The target is a DUF922 domain-containing protein from Flavobacteriaceae.

Target sequence: MPSSKSDYLLSHEQLHFDITELHARKLRKHLSHLSIDQLSKKPKEVLNSFYTKVEKERAAMQLQYDRETKHSLNKEAEAKWQLFVKEELQKLEDYQE

Starting nanobody, numbered sequentially along the chain: QVQLVESGGGLVQAGGSLRLSCVVSGSIPGIFILGWYRQAPGKQRELVAAILPLGRKDYVDSVKGRFTISKDNAKKTVYLQMNSLKPEDTADYFCNLFPIDDYPEEVWGQGTQVTVSS

Co-folded model of the target and the binder:
């Protein structure tokens, strides 16, 4: 059986995945409101703008997560981050696939 | 490395129906928009129907109520059901996938010709 240290590190990596899903939901939300007129004119510019904005936010949150948890070494910060991301995912439950 | 192959075009009388199919293969991105475009001779290619992420569908006014875009995820196929066809619907019809990622390059099929005779 894996050690408790191994399980803890897996949960830290799982939260990186959850942060990515959170931002995928944010992106789906933005895209789901596009009109066919917006898609007909300059779709590449509009779509790239949404992607770039959300990707910048995702990357920043991933860095902040590792910085505040000291790459899994701060268990108190880890617990706070797990609750925060869980709550944010729940707010965007309708935008999961 | 996404590939799109359309089929189902042909000659049909005005008022008739056709269903176009577009088989999607390869590494499909996680977030994308699916669309059907058409191009009549001498005209620019125009978007006629789209499926947005999470399944919302939208149509240009000229086909609204007559065309239905849909997909079957198990068959990796996108459809365009075209009812009440008019001669002005005559065009090459193209399936399109627009990935929303680091490299947002549209993917096009080869097209399928629809000819509506009066």
């Amino acid at each position: 059986m894996p050690s408790s240290k191994s399980d803890y590190l897996l949960s830290h990596e799982q939260l990186h995945f959850d942060i990515t899903e959170l931002h995928a939901r944010k992106l789906r939300k933005h895209l789901s409101h596009l009109s066919i007129d917006q898609l007909s004119k300059k779709p590449k510019e509009v779509l790239n703008s949404f992607y770039t904005k959300v990707e910048k936010e995702r990357a920043a949150m991933q860095l902040q997560y590792d910085r505040e948890t000291k790459h899994s070494l701060n268990k108190e910060a880890e617990a706070k981050w797990q609750l925060f991301v869980k709550e944010e995912l729940q707010k965007l439950e309708d935008y999961q696939e | 490395q996404v590939q799109l192959v359309e089929s189902g075009g042909g000659l049909v009388q005005a008022g008739g129906s056709l269903r176009l199919s577009c088989v999607v293969s390869g590494s499909i991105p996680g977030i994308f928009i699916l669309g059907w475009y058409r191009q009549a001779p001498g005209k620019q290619r125009e978007l006629v129907a789209a499926i947005l992420p999470l399944g919302r569908k939208d149509y240009v006014d000229s086909v609204k109520g007559r065309f239905t875009i849909s997909k079957d995820n198990a068959k990796k196929t996108v459809y365009l059901q075209m009812n009440s066809l008019k001669p002005e619907d005559t065009a090459d019809y193209f399936c399109n996938l627009f990935p929303i990622d680091d490299y947002p390059e549209e993917v096009w099929g080869q097209g399928t010709q629809v000819t509506v005779s009066s």

All structures and binding changes described here are computational predictions, not observations.

Trial 1 introduced G30→S + D58→T into the nanobody. G30, in CDR1, grazed target E97, while D58, in CDR2, lay against target I36 and hydrogen-bonded to its backbone. Predicted binding showed little movement either way, and the starting design remained the incumbent. S30 stayed peripheral, and T58 kept the packing without the hydrogen bond, suggesting that this bond was dispensable here.

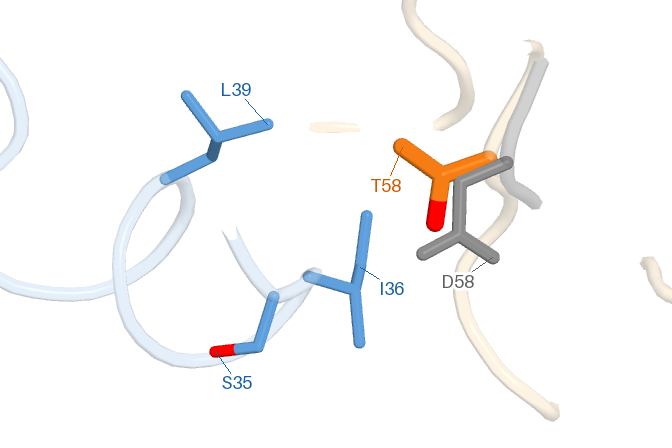
D58→T beside target S35, I36 and L39, with the old side chain gray, the new one orange and target residues blue. Each close-up shows one of several predicted models, with close polar atoms joined by dashes; the text follows the consensus of the predictions, so the two can differ.

Trial 2 tried G30→S + D58→T + D102→R, adding a mutation in CDR3, where D102 packed and hydrogen-bonded with target Y51. Incorporating these was not expected to alter affinity appreciably, and none was kept. R102 only brushed target Y51, which also lost contact with binder I100. The polar bonds to that tyrosine apparently contributed little net benefit.

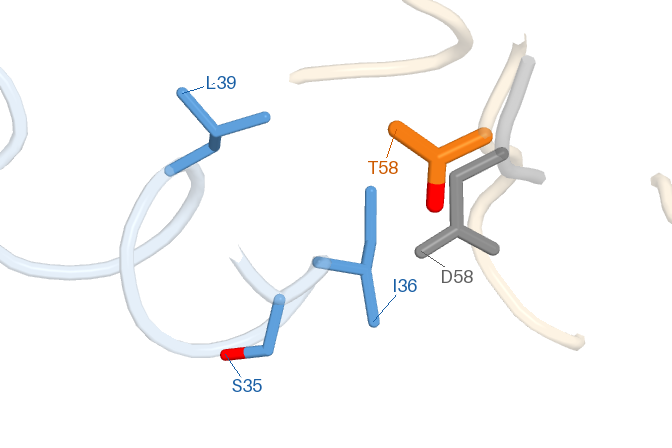
D58→T with target S35, I36 and L39.

Trial 3 made P53→D + R56→Y + P104→L. In CDR2, P53 rested on target L31 and R56 hydrogen-bonded to the backbone of target S32 and L34; P104, in CDR3, skimmed target K44 and N48. The prediction was a worse binder. The nanobody shifted, with Y56 lying against target L31, L34 and L39 and the L104 backbone bonding to target K44. D53 largely withdrew from target L31, perhaps because a charge suits that nonpolar surface poorly.

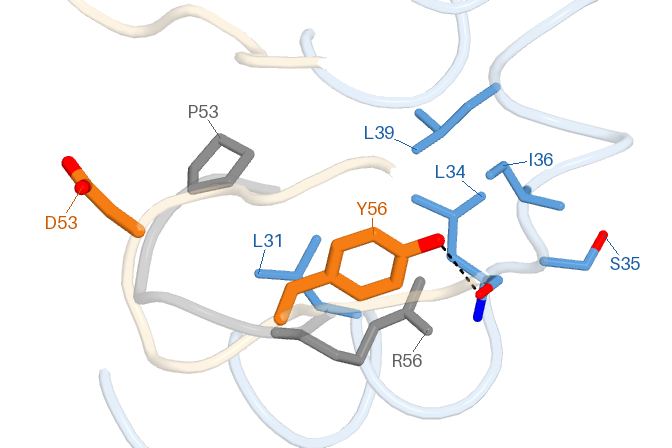
R56→Y and P53→D near target L31, L34 and L39, with the old binder laid onto the new pose.

Trial 4 tested L54→K + I100→W. L54, in CDR2, contacted target R28, Y95 and E97, and I100, in CDR3, nestled among target L27, L31, L47 and Y51. The predicted effect was weaker binding. K54 hydrogen-bonded to the backbone of target D94, but W100 and binder I33 both missed target L47. The large indole may have fitted this hydrophobic patch poorly.

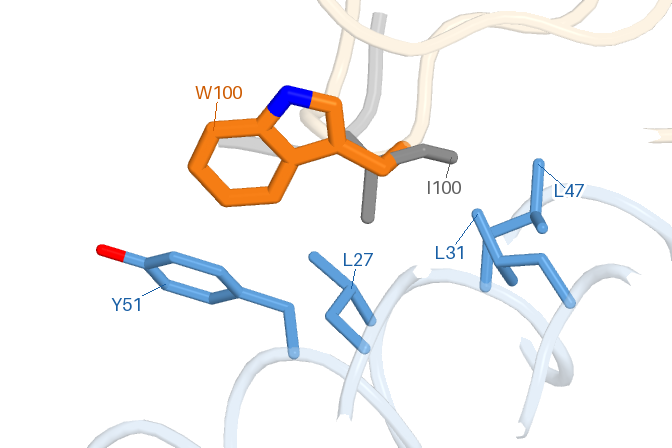
I100→W among target L27, L31, L47 and Y51.

Trial 5 combined L54→W + D101→Y, replacing the leucine beside target R28, Y95 and E97 and a CDR3 aspartate that grazed target Y51. The modeled complex suggested much looser binding than the incumbent's. No reliable pose emerged, so crowding by the aromatic rings is only a guess.

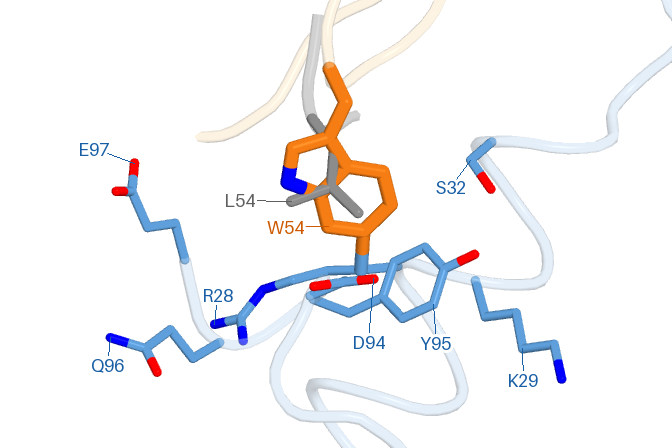
L54→W near target R28, Y95 and E97.

Trial 6 made G30→S + I100→V + D101→G. G30 and D101 had only marginal contacts, whereas I100 sat in the target's leucine-rich patch beside Y51. Predicted binding moved upward, and this design became the incumbent. V100 retained target L31, L47 and Y51 while releasing L27, and binder L52 gained contact with target L34. A smaller side chain beside a flexible glycine may have let CDR3 settle better, although no mutation was tested alone.

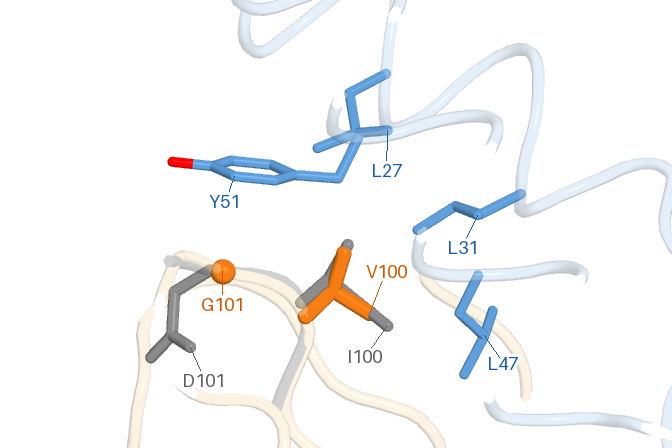
I100→V and D101→G beside target L27, L31, L47 and Y51.

Trial 7 tried R56→V + D58→T, replacing the CDR2 residues that hydrogen-bonded to the backbone of target S32, L34 and I36. Incorporating the pair was expected to reduce affinity. The binder moved, leaving V56 against target R28, L31 and S32 and T58 only loosely engaged. Since D58→T had been tolerated earlier, the cost may have come from losing these polar anchors together.

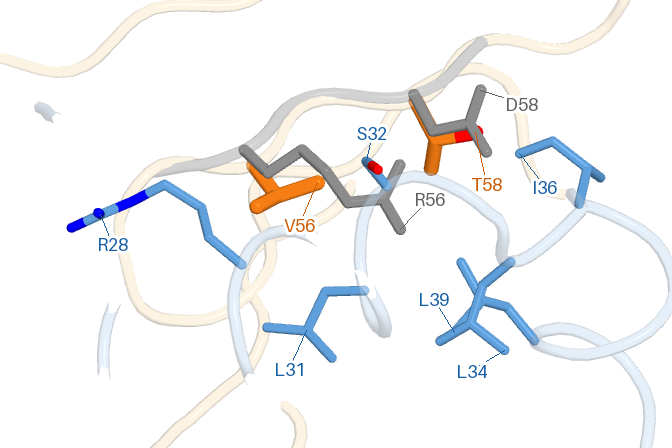
R56→V and D58→T near target S32, L34 and I36, with the old binder laid onto the new pose.

Trial 8 introduced D58→W + F98→I. D58 held target I36, and F98, in CDR3, covered target P43, K44 and L47. The prediction was a far worse binder. I98 kept the same neighbors and W58 reached target L39, but the binder's framework residues L47 and V60 lost target I36. The tryptophan may have pushed them away, and isoleucine may have covered its site less fully than a ring.

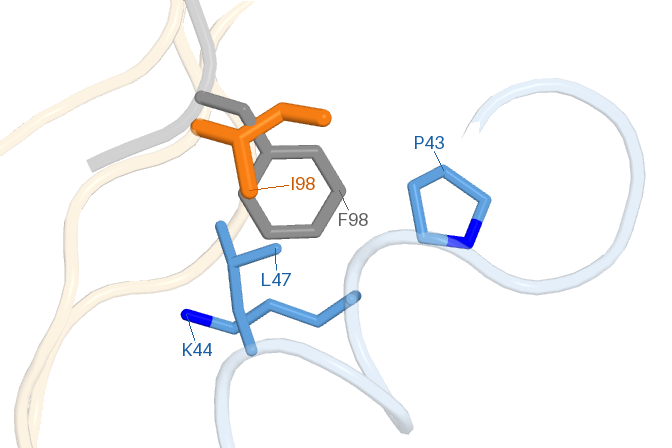
F98→I against target P43, K44 and L47.

Trial 9 tested S30→R + I31→L + F98→D. In CDR1, S30 brushed target E97 and I31 leaned on target L27; F98 lay over target P43, K44 and L47. The computed effect was much weaker binding. The complex could not be modeled with confidence, but placing a carboxylate on a largely nonpolar surface was a plausible cause.

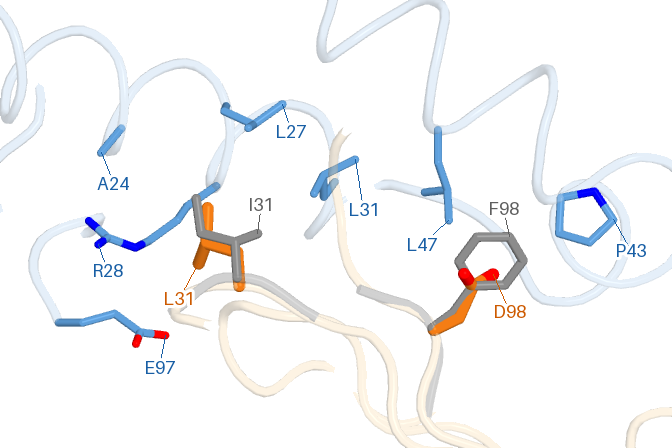
F98→D and I31→L near target L27, P43 and L47, with the variant laid onto the earlier design's pose.

Trial 10 made L54→A + D102→R. L54 contacted target R28 and Y95, and D102 packed and hydrogen-bonded with target Y51. The modeled complex suggested tighter binding, making this the new incumbent. A54 kept target Y95, R102 only skimmed target Y51, and the S30 backbone gained a hydrogen bond to target R28. Trimming residue 54 may have freed that arginine. The earlier neutral trial containing D102→R supported this reading, though in a different background.

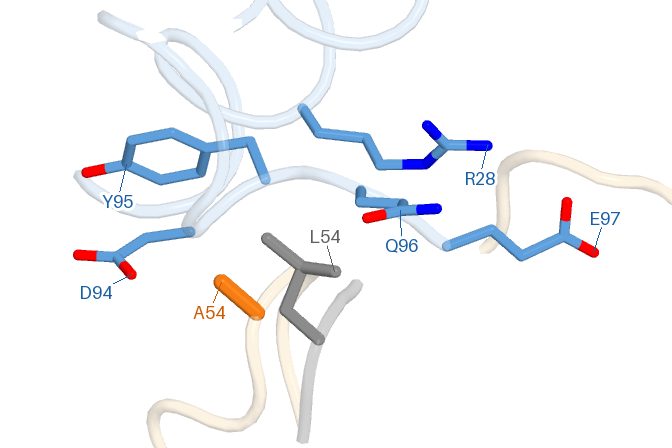
L54→A beside target R28, Y95 and E97.

Trial 11 combined P53→L + Y59→W + V100→I. P53 rested on target R28 and L31, Y59 in CDR2 grazed target I36, and V100 touched target L31 and L47. Predicted binding went sharply downward. I100 regained target L27 and Y51, yet S30 lost its bond to target R28 and A54 left target Y95. Removing the rigid proline may have unsettled CDR2; extra contacts evidently did not guarantee a better fit.

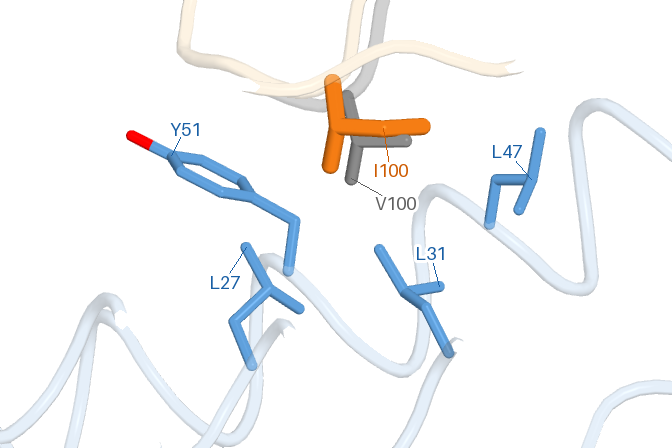
V100→I among target L27, L31, L47 and Y51.

Trial 12 tried P53→Q + F98→W + R102→V, at positions facing target R28 and L31, the target's P43 patch and the edge of target Y51, respectively. Incorporating them was expected to lower affinity. W98 kept the phenylalanine's partners and Q53 added target S32, but the bond between S30 and target R28 disappeared, as did I33's contact with target L39. Proline loss was again a suspect, as was the larger ring.

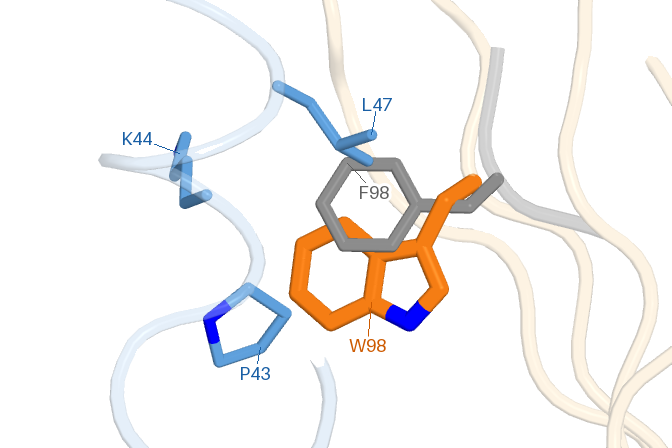
F98→W against target P43, K44 and L47.

Trial 13 introduced S30→Y + I31→V + D58→Y. The S30 backbone bonded to target R28, I31 lay against target A24, L27 and R28, and D58 held target I36. The prediction was a much poorer binder. The CDR1 contacts survived, and binder K71 even formed a salt bridge with target E97. However, Y58 reached target L39 while framework L47 and V60 lost target I36, echoing W58 and suggesting that a large ring here displaced useful packing.

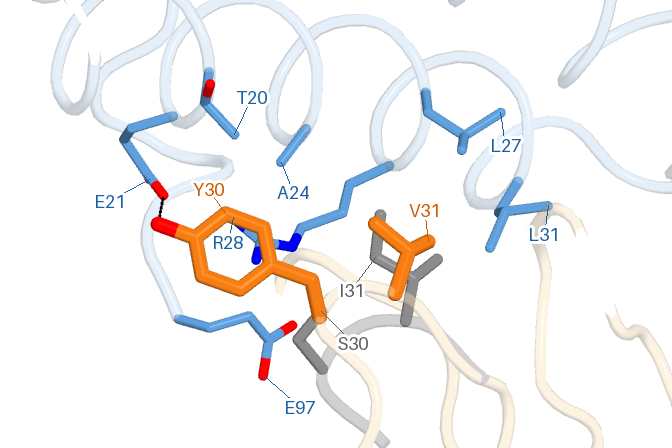
I31→V and S30→Y near target T20, A24, L27 and R28.

Trial 14 tested L52→W + V100→I. L52, in CDR2, sat against target S32 and L34, and V100 against target L31 and L47. The predicted effect was far weaker binding. W52 made extensive contacts between target L31 and L39, including backbone hydrogen bonds, but D58 lost its bond to target I36, and S30 and I31 let go of target R28. The tryptophan may have acted as a wedge, though the isoleucine could have shared the blame.

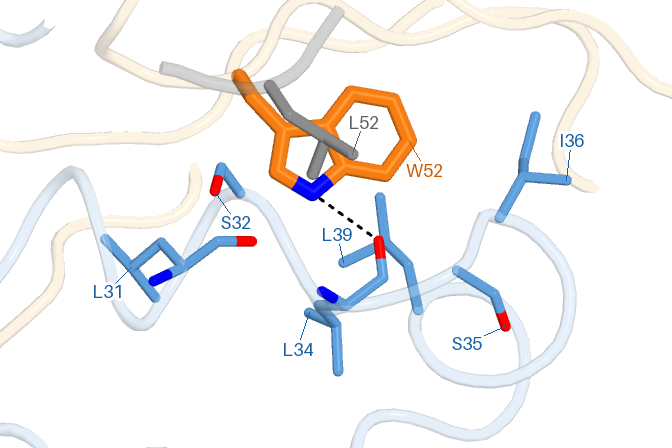
L52→W beside target L31, L34, I36 and L39.

Trial 15 made I28→V + R56→V. I28, in CDR1, had no stable contact with the target, while R56 hydrogen-bonded to the backbone of target S32 and L34. The modeled complex suggested essentially unchanged binding, and the incumbent stayed. V28 remained uninvolved and V56 merely brushed target S32. Together with the earlier trials, this hinted that either R56 or D58 could be spared, but perhaps not both.

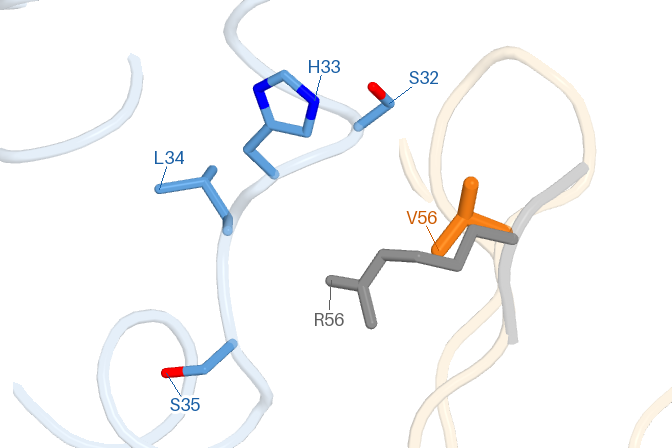
R56→V near target S32, H33, L34 and S35.

Trial 16 combined I31→W + L52→F + P53→L. These positions lay against the target's A24 to L34 stretch, with I31 and P53 flanking target R28. Predicted binding fell steeply. The nanobody shifted, W31 left target A24 and L27 for Y95 and E97, and the contacts of S30 with target R28 and A54 with target Y95 vanished. The enlarged side chains probably could not all fit the original arrangement.

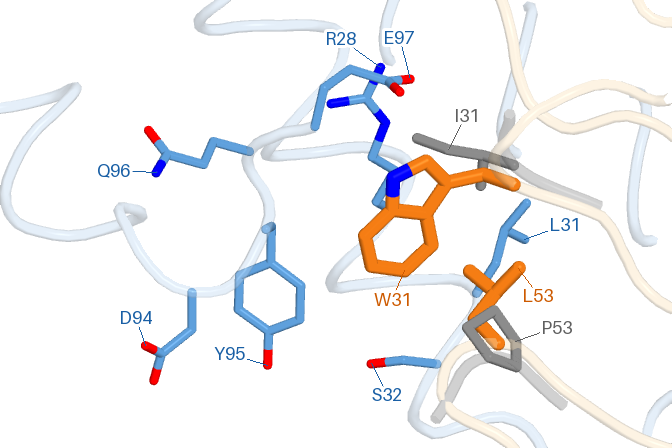
I31→W and P53→L near target R28, L31, Y95 and E97, with the old binder laid onto the new pose.

The best design overall came from trial 10 and carried G30→S + L54→A + I100→V + D101→G + D102→R. It was predicted to bind far better than the starting nanobody, with a confidently modeled interface.

Final sequence: QVQLVESGGGLVQAGGSLRLSCVVSGSIPSIFILGWYRQAPGKQRELVAAILPAGRKDYVDSVKGRFTISKDNAKKTVYLQMNSLKPEDTADYFCNLFPVGRYPEEVWGQGTQVTVSS

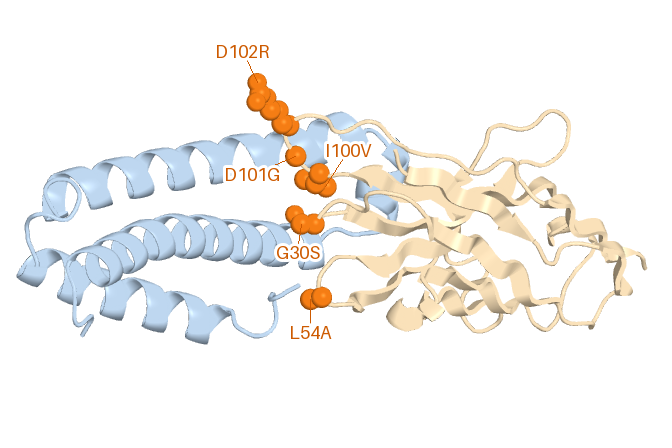
The whole final complex, with the target pale blue, the binder pale orange and side chains that differ from the start as orange spheres.

The predictions favored a close fit of modest nonpolar side chains against the target's helices. Binder I31, I33, P53 and V100 covered target A24, L27, L31, L39 and L47, while F98 supplied a phenyl ring over target P43, K44 and L47. Binder L52 met target L34, and framework L47 and V60 held target I36. Small residues were favored at binder positions 30, 54 and 101, with S30 bonding to target R28 through its backbone. At least one backbone-binding polar residue, R56 or D58, seemed worth keeping, whereas position 102 did not need its bonds to target Y51.

The predictions disfavored designs that replaced binder P53 or F98, put charges on the hydrophobic patches, or placed large aromatics at binder positions 31, 52, 54, 58 or 100. Because mutations always came in groups, these preferences remain inferences, but added bulk repeatedly gained local contacts at the expense of the wider fit.